# Side-chain edits in a minibinder against 5-formyltetrahydrofolate cyclo-ligase

Target, 5-formyltetrahydrofolate cyclo-ligase from Candidatus Micrarchaeota: MVAEAKERLRRNVLAIRDSLSPEEAAEASAAIGQSLFTEEHFKNAKTVAFYLAKGNEVDTKGMIERAMREGKGVLVPITNEEITMCGLSSLSDLVPGKFGVPEPKTRKQGKHPPEVVIAPGVVFGLCMHRIGYGKSYYDRYFKKNTNAFKIGICFDFQVMEELPRHEHDVAMDLIITDKRLIKQGGHSIER

Starting binder: EEEEDEEEEEEEEEERELFYIFRYYLAQLINALYKTFPDEPDLVDKFIKGLIKLMKAFRKAVK

Here is the predicted structure of the unmutated complex.
């Protein structure tokens, strides 16, 4: 069954990711950040949304701080039943939130929708789809917010050639790993 | 003494990088195993758990 195949792949890739040392994760996260800040859609965006890393996810704190220093409007999610993108002026404005994920103190929805959204995931495919943590929060967000440029970030070992896929999943516009940029959407894969 | 410390640090970084790349190939093997043995997912699960444990143990052994 597709759901069982997704769960098995999710579980195994998470176990591999759990084996990362803090040094390995930090080095790879920095490399992803370097690539992100030179990518044209992100570079030119005035308002961007970042997830806040939990566990051994690609760390976004340094990316968020740099985006703020460069004058970008930064949004971060507050997740209840759905995602609300809230403005963040400093990492010091974060307070403990539900499920161990920090949230902005003010909880104010951002004034402008994000031009670029940095999405997390457990497994990404060359098909540009992802397997998330099982709650479909970002798929539902993207279905309601269709104009955002969608960048998935992950460690390179989280990328698979093939995925078990659900027809209603929303594809990323770009995937950035610590080793490469992956682009599809009916065009040839670029160098 | 300082030269020895720098050389050891470079070797440790190279080993980390190579072991990090190994994770990519392990993930591809895992996916392939499910495709190769579609009727034995529980057996494949057990084998994969063993592979991941061996990877972690080997990483600790080589520092």
């Amino acid at each position: 069954m597709v759901a069982e195949a997704k769960e098995r792949l999710r579980r195994n890739v998470l176990a591999i990711r759990d084996s990362l040392s803090p040094e390995e994760a930090a080095e790879a996260s920095a490399a992803i950040g370097q690539s992100l800040f030179t990518e044209e859609h992100f570079k030119n965006a005035k308002t961007v949304a970042f997830y806040l890393a939990k566990g051994n996810e690609v760390d976004t704190k340094g990316m968020i701080e740099r985006a703020m220093r460069e004058g970008k409007g930064v949004l971060v999610p507050i997740t209840n039943e759905e995602i609300t993108m809230c403005g963040l002026s400093s990492l010091s404005d974060l307070v403990p939130g539900k499920f161990g994920v920090p949230e902005p103190k003010t909880r104010k929805q951002g004034k402008h929708p994000p031009e670029v959204v940095i999405a997390p995931g457990v497994v990404f495919g060359l098909c540009m789809h992802r397997i998330g943590y099982g709650k479909s929060y970002y798929d539902r967000y993207f279905k309601k917010n269709t104009n955002a440029f969608k960048i998935g970030i992950c460690f390179d070992f989280q990328v698979m050639e093939e995925l078990p896929r659900h027809e209603h999943d929303v594809a990323m516009d770009l995937i950035i790993t610590d080793k490469r940029l992956i682009k599809q959407g009916g065009h040839s894969i670029e160098r | 003494e300082e030269e020895e410390d720098e050389e050891e640090e470079e070797e440790e970084e190279e080993e980390r990088e190579l072991f990090y790349i190994f994770r990519y190939y392990l993930a591809q093997l895992i996916n392939a195993l499910y495709k190769t043995f579609p009727d034995e997912p529980d057996l494949v699960d057990k084998f994969i758990k063993g592979l991941i444990k061996l990877m972690k143990a080997f990483r600790k052994a080589v520092k």

All structures and binding outcomes described here are computed predictions, not measurements.

(1) The binder is changed by Tyr20Arg/Ile52Leu, with no net effect on predicted binding. On the binder's first helix, Tyr20 packs against target Leu20, Ala28, Phe155, Phe157, Asp178 and Lys179 and hydrogen-bonds to Asp178. Arg20 trades this for a salt bridge to Asp178, which may compensate despite the like charge of nearby Lys179. On the second helix, Leu52 loosens the hold of Ile52 on target Ala15 and Ile16. The starting binder remains the running best.

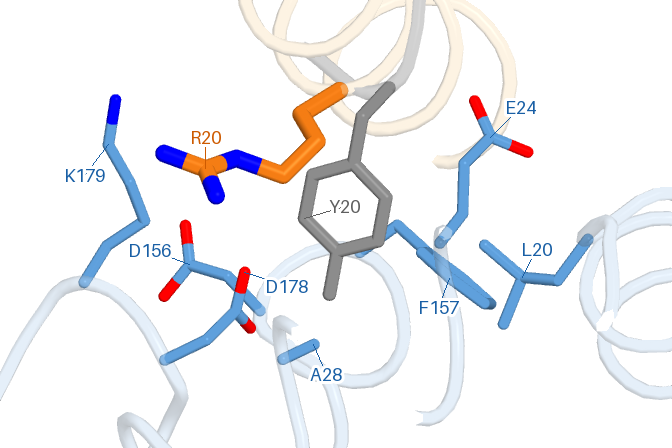
Tyr20Arg near target Leu20, Phe157, Asp178 and Lys179, with the old side chain gray, the new one orange and target residues blue. Throughout, dashed lines are the polar contacts of just the one model drawn; only those that persist from model to model count as bonds in the text.

(2) Ile48Val improves predicted binding to the target. The shorter valine only grazes target Asn12, where isoleucine packs, but binder Ile52 now reaches Asn12 and binder Met55 meets target Ile16 and Ser19. Removing one carbon may let the second helix settle more favorably. The edit is carried forward.

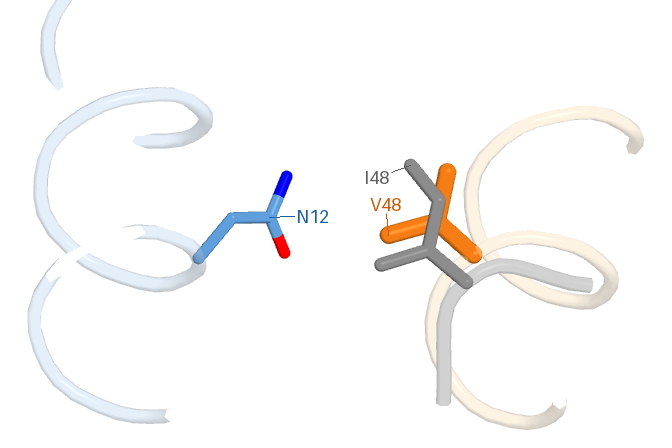
Ile48Val beside target Asn12.

(3) The Gln28Asn/Pro41Leu/Leu54Val candidate is expected to bind more strongly than the running best. Asn28 keeps the hydrogen bond to the backbone of target Val159 and adds one to that of Glu161, suggesting that the shorter amide suits this loop. Leu41 packs on target Glu4 and Arg8, whereas proline only brushes Arg8, and binder Asp42 gains a salt bridge to Arg8. Position 54 makes no steady contact with either side chain. The credit cannot be divided, and all three edits are kept.

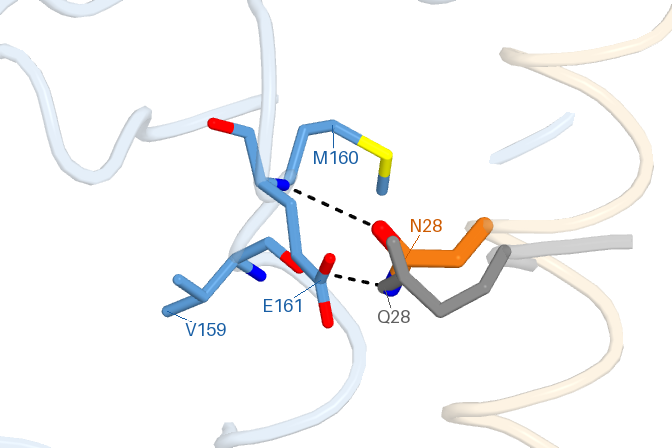
Gln28Asn beside target Val159, Met160 and Glu161.

(4) For Leu26Met, predicted affinity declines from the running best. Both side chains pack on target Ile16, so the contacts do not explain the decline. Flexible methionine may cost more to hold in place than branched leucine. Leu26 stays.

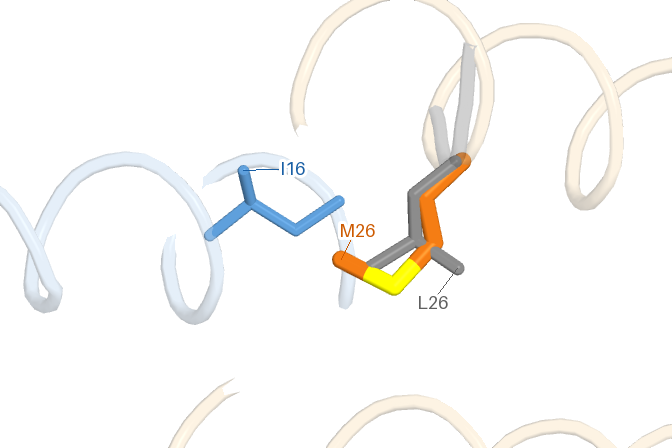
Leu26Met beside target Ile16.

(5) Modelling places Tyr20Phe/Tyr24Leu/Asp45Tyr far below the running best. Phe20 cannot hydrogen-bond to target Asp178, and Leu24 retains packing on target Phe157 but loses the bond to Glu161. Tyr45 gives up the salt bridge to target Arg8 and lies against Arg11, Asn12 and Ala15. The pose shifts, and binder Asn28 loses contact with target Val159 and Met160. Any of these losses could contribute, and the candidate is dropped.

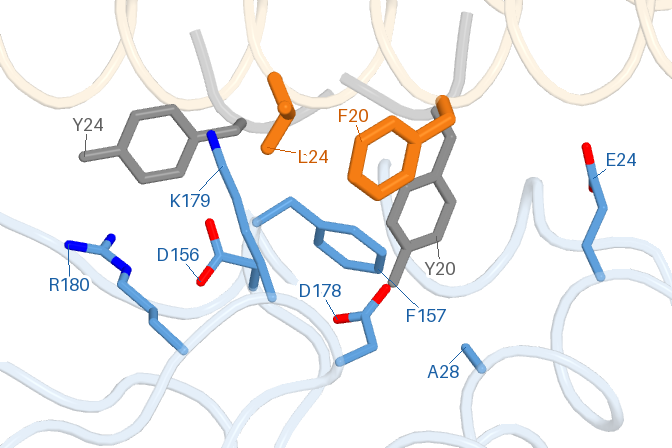
Tyr20Phe and Tyr24Leu near target Asp156, Phe157, Asp178 and Arg180.

(6) According to the prediction, Leu41Met binds worse than the running best. Leucine packs on both Glu4 and Arg8 of the target, while methionine keeps only Arg8. The branched tip of leucine may better cover the nonpolar stems of these charged residues. Leu41 is retained.

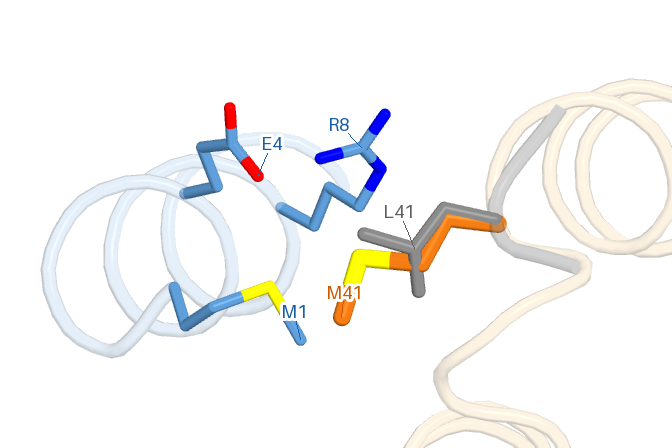
Leu41Met near target Met1, Glu4 and Arg8.

(7) The binder is changed by Val48Ala/Ile52Leu, and predicted binding is impaired. Ala48 scarcely reaches target Asn12, on which valine packs in the running best, and Leu52 keeps target Ile16 but loses Ala15. Because Ile52Leu also appears in the neutral first candidate, over-trimming position 48 is a plausible cause, though not an isolated one. Neither edit is kept.

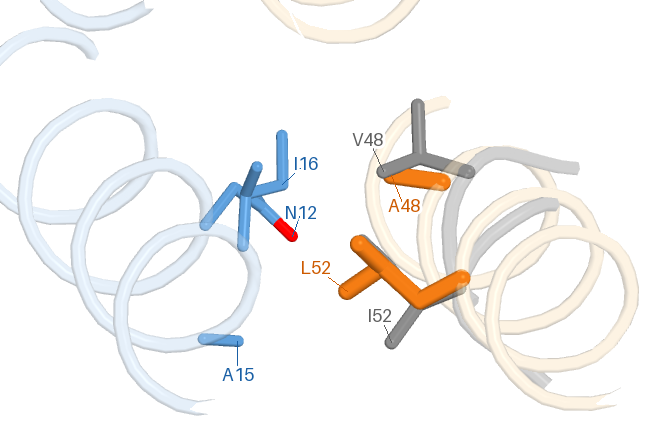
Val48Ala and Ile52Leu beside target Asn12, Ala15 and Ile16.

(8) Tyr20His/Arg23Gln/Tyr24Ile greatly impairs predicted binding. All three original side chains pack on target Phe157, and each also makes polar contacts: Tyr20 with target Asp178, Arg23 with Ser19 and Glu24, and Tyr24 with Glu161. The candidate has no reliable pose, so its new contacts cannot be described. Shrinking all three probably removes too much of this patch at once. The running best stands.

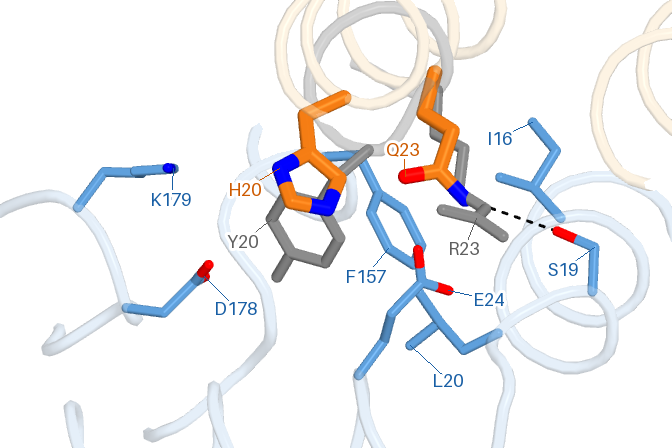
Tyr20His and Arg23Gln near target Ser19, Glu24, Phe157 and Asp178.

(9) The Glu17Asn/Tyr24Val/Asn28Asp candidate is expected to bind far less strongly than the running best. Asn17 loses the salt bridge to target Lys179, and Val24 packs on target Asp156 and Phe157 without bonding to Glu161. Asp28 loses both hydrogen bonds to the target backbone. Aspartate cannot donate to backbone carbonyls and brings negative charge toward an acidic loop, which may contribute. The edits are discarded.

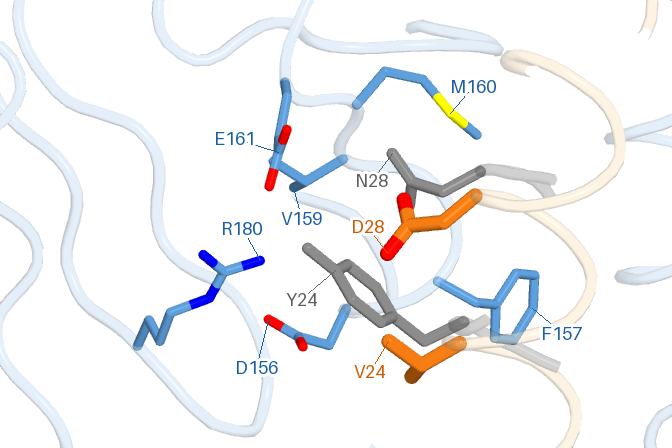
Tyr24Val and Asn28Asp near target Phe157, Val159, Met160 and Glu161.

(10) For Tyr24Phe/Arg59His, computed affinity falls below that of the running best. Phe24 still packs on target Phe157 but lacks the hydroxyl that bonds to Glu161. The shorter His59 loses the contact of arginine with target Ser19, and binder Met55 also leaves Ser19. Either site could account for the decline, and neither edit is kept.

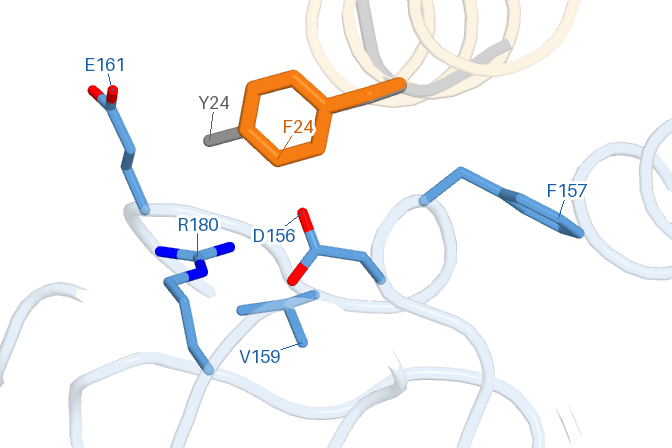
Tyr24Phe near target Phe157, Glu161 and Arg180.

(11) Modelling places Asp45Tyr far below the running best. Tyrosine packs on target Arg11, Asn12 and Ala15 but forfeits the salt bridge to Arg8. Farther away, binder Tyr20 loses its bond to target Asp178, and binder Tyr24 loses target Phe157 and Glu161. The bulky, neutral ring seems to unsettle the wider interface, and this edit alone could explain the outcome of candidate 5. Asp45 stays.

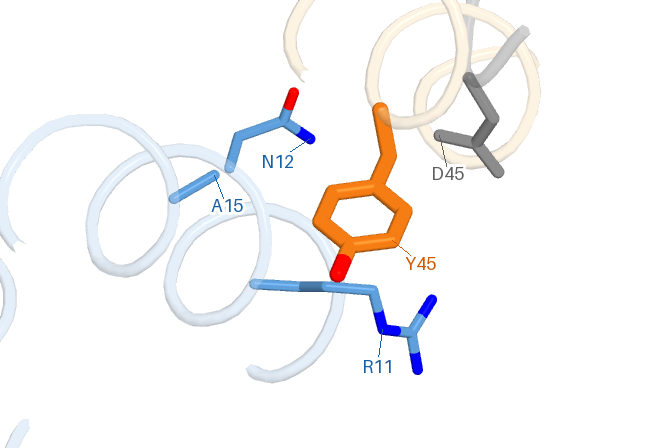
Asp45Tyr near target Arg11, Asn12 and Ala15, with the old binder laid onto the new pose.

(12) According to the prediction, Arg16Lys/Tyr24His binds much worse than the running best. Binder position 16 only skims the target around Glu24 with either residue. His24 still packs on target Phe157, but bonds to the Asp156 backbone instead of Glu161. The smaller, more polar ring is the likelier cause, although the listed changes are modest for so large a drop. The pair is rejected.

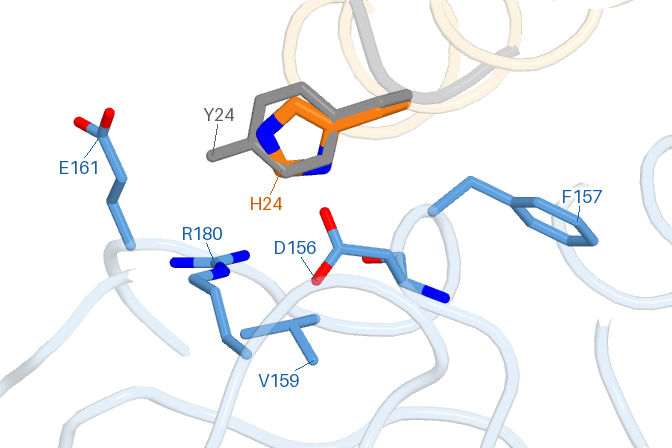
Tyr24His near target Asp156, Phe157 and Glu161.

(13) The binder is changed by Ala27Ile, and predicted binding weakens. Alanine lightly touches target Ile16, Phe157 and Met160, while isoleucine packs on all three and on Val13. However, binder Tyr24 loses its bond to target Glu161, and binder Asn28 loses target Val159 and Met160. The added bulk may prop the helix away from this loop despite the hydrophobic match. Ala27 is retained.

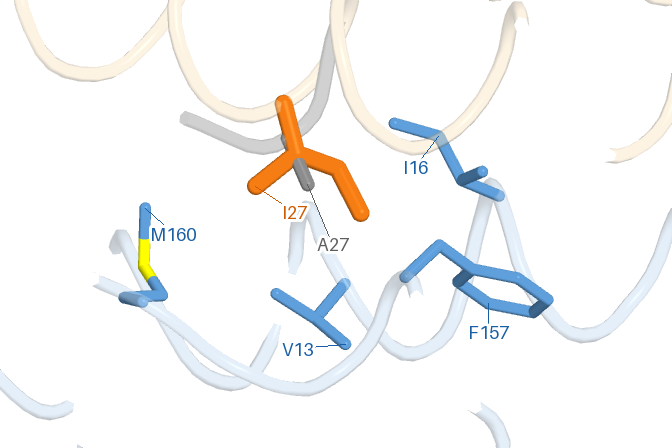
Ala27Ile among target Val13, Ile16, Phe157 and Met160.

(14) Asp42Phe/Arg59Glu greatly reduces predicted binding. Phe42 loses the salt bridge to target Arg8 and hardly contacts it. Glu59 still packs on target Ser19 but places a negative charge near target Glu24. Both edits probably worsen the charge match, though their shares are unknown. Neither is kept.

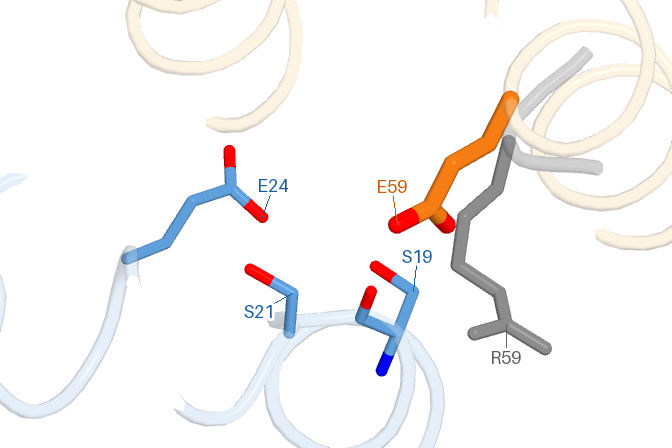
Arg59Glu near target Ser19, Ser21 and Glu24.

(15) The Tyr20Leu/Leu41Ile/Val48Leu candidate is expected to bind far more weakly than the running best. Leu20 makes only glancing contacts in the tyrosine's site and cannot bond to target Asp178. Ile41 keeps target Arg8 but loses Glu4, and Leu48 makes little contact with target Asn12. Binder Asn28 also loses its hold on the target loop. Hydrophobicity without the matching shape appears insufficient, and the candidate is dropped.

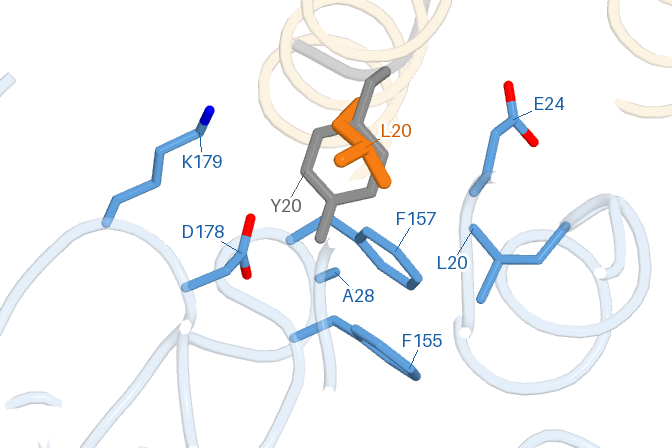
Tyr20Leu near target Leu20, Ala28, Phe157 and Asp178.

(16) For Tyr34Glu, predicted affinity declines sharply from the running best. Glutamate preserves packing on target Arg8 and the hydrogen bond to Asn12, and adds a salt bridge to Arg8. However, binder Asp42 loses its own bridge to Arg8, and binder Asp45 no longer packs there. Another carboxylate may simply compete for the same arginine while sacrificing the broad aromatic surface. Tyr34 stays.

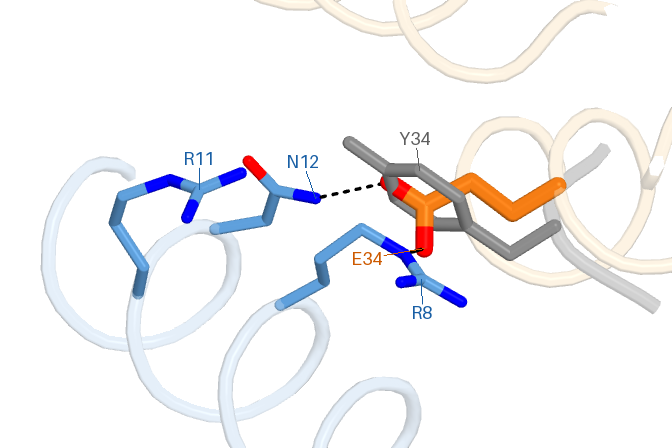
Tyr34Glu beside target Arg8, Arg11 and Asn12.

(17) Modelling places Arg23Gln/Lys35Thr above the running best. Gln23 keeps packing on target Ile16 and Phe157 and a hydrogen bond to Ser19, but gives up the salt bridge to Glu24. Thr35 loses the bridge to target Glu162 and just brushes Met1. Meanwhile, binder Tyr20 gains a bond to the target Asp156 backbone, Tyr24 bonds to target Arg180, and Tyr34 packs on target Leu9. The shorter side chains may let these tyrosines seat better. Both edits are carried forward, and the result suggests that Arg23Gln alone does not explain candidate 8.

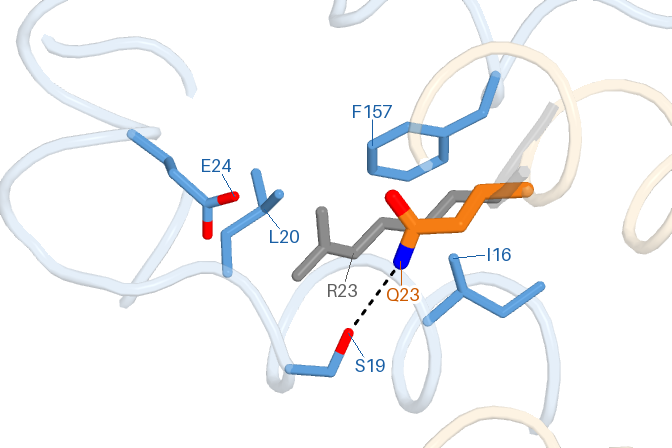
Arg23Gln near target Ile16, Ser19, Glu24 and Phe157.

(18) According to the prediction, Phe19Leu/Tyr24Phe binds about as well as the running best. Binder position 19 has no steady target contact in either form. Phe24 loses the hydrogen bonds to target Glu161 and Arg180 and contact with Val159, but still packs on Phe157 and Glu161. The ring thus seems to matter more than its hydroxyl, which points tentatively to Arg59His in candidate 10. The running best is unchanged.

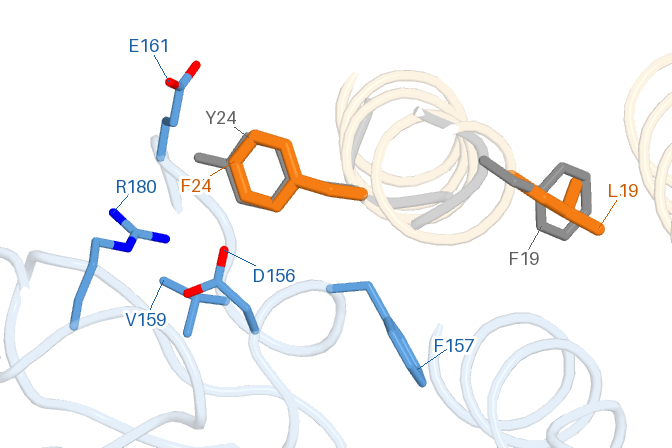
Tyr24Phe and Phe19Leu, shown with target Phe157, Val159, Glu161 and Arg180.

The overall best is candidate 17, carrying Arg23Gln/Gln28Asn/Lys35Thr/Pro41Leu/Ile48Val/Leu54Val. It has a confidently modelled interface and is predicted to bind far better than the starting binder.

Final binder: EEEEDEEEEEEEEEERELFYIFQYYLANLINALYTTFPDELDLVDKFVKGLIKVMKAFRKAVK

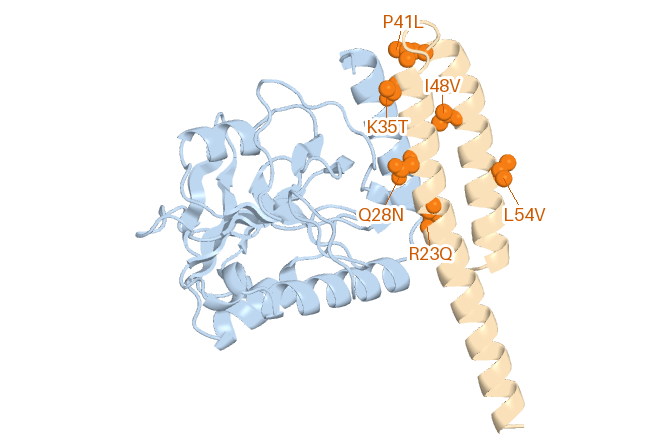
The final complex, with the target pale blue, the binder pale orange and side chains that differ from the start as orange spheres.

Around target Phe157, the predictions favor aromatic rings at binder positions 20 and 24. Tyr20 combines packing with a bond to target Asp178, and arginine is the only replacement seen without a loss. Position 24 appears to accept tyrosine or phenylalanine, while every candidate with a smaller residue there fares far worse, always alongside other edits. Gln23 fits beside them, a small Ala27 leaves room, and the neutral amides of Asn28 and Asn31 bond to the backbone of the target loop from Val159 to Glu162.

Around target Arg8, the predictions favor Tyr34 and Leu41 for packing and the carboxylates of Asp42 and Asp45 for charge pairing. Along target Asn12 to Ser19, they favor Leu26, a compact Val48 and the nonpolar Ile52 and Met55, with Arg59 reaching target Ser19 and Glu24. They argue against added bulk at binder positions 27 and 45, methionine at 26 or 41, and an acid at 34 or, less certainly, at 28 or 59. A new local contact tends not to help when it comes at the cost of established contacts elsewhere.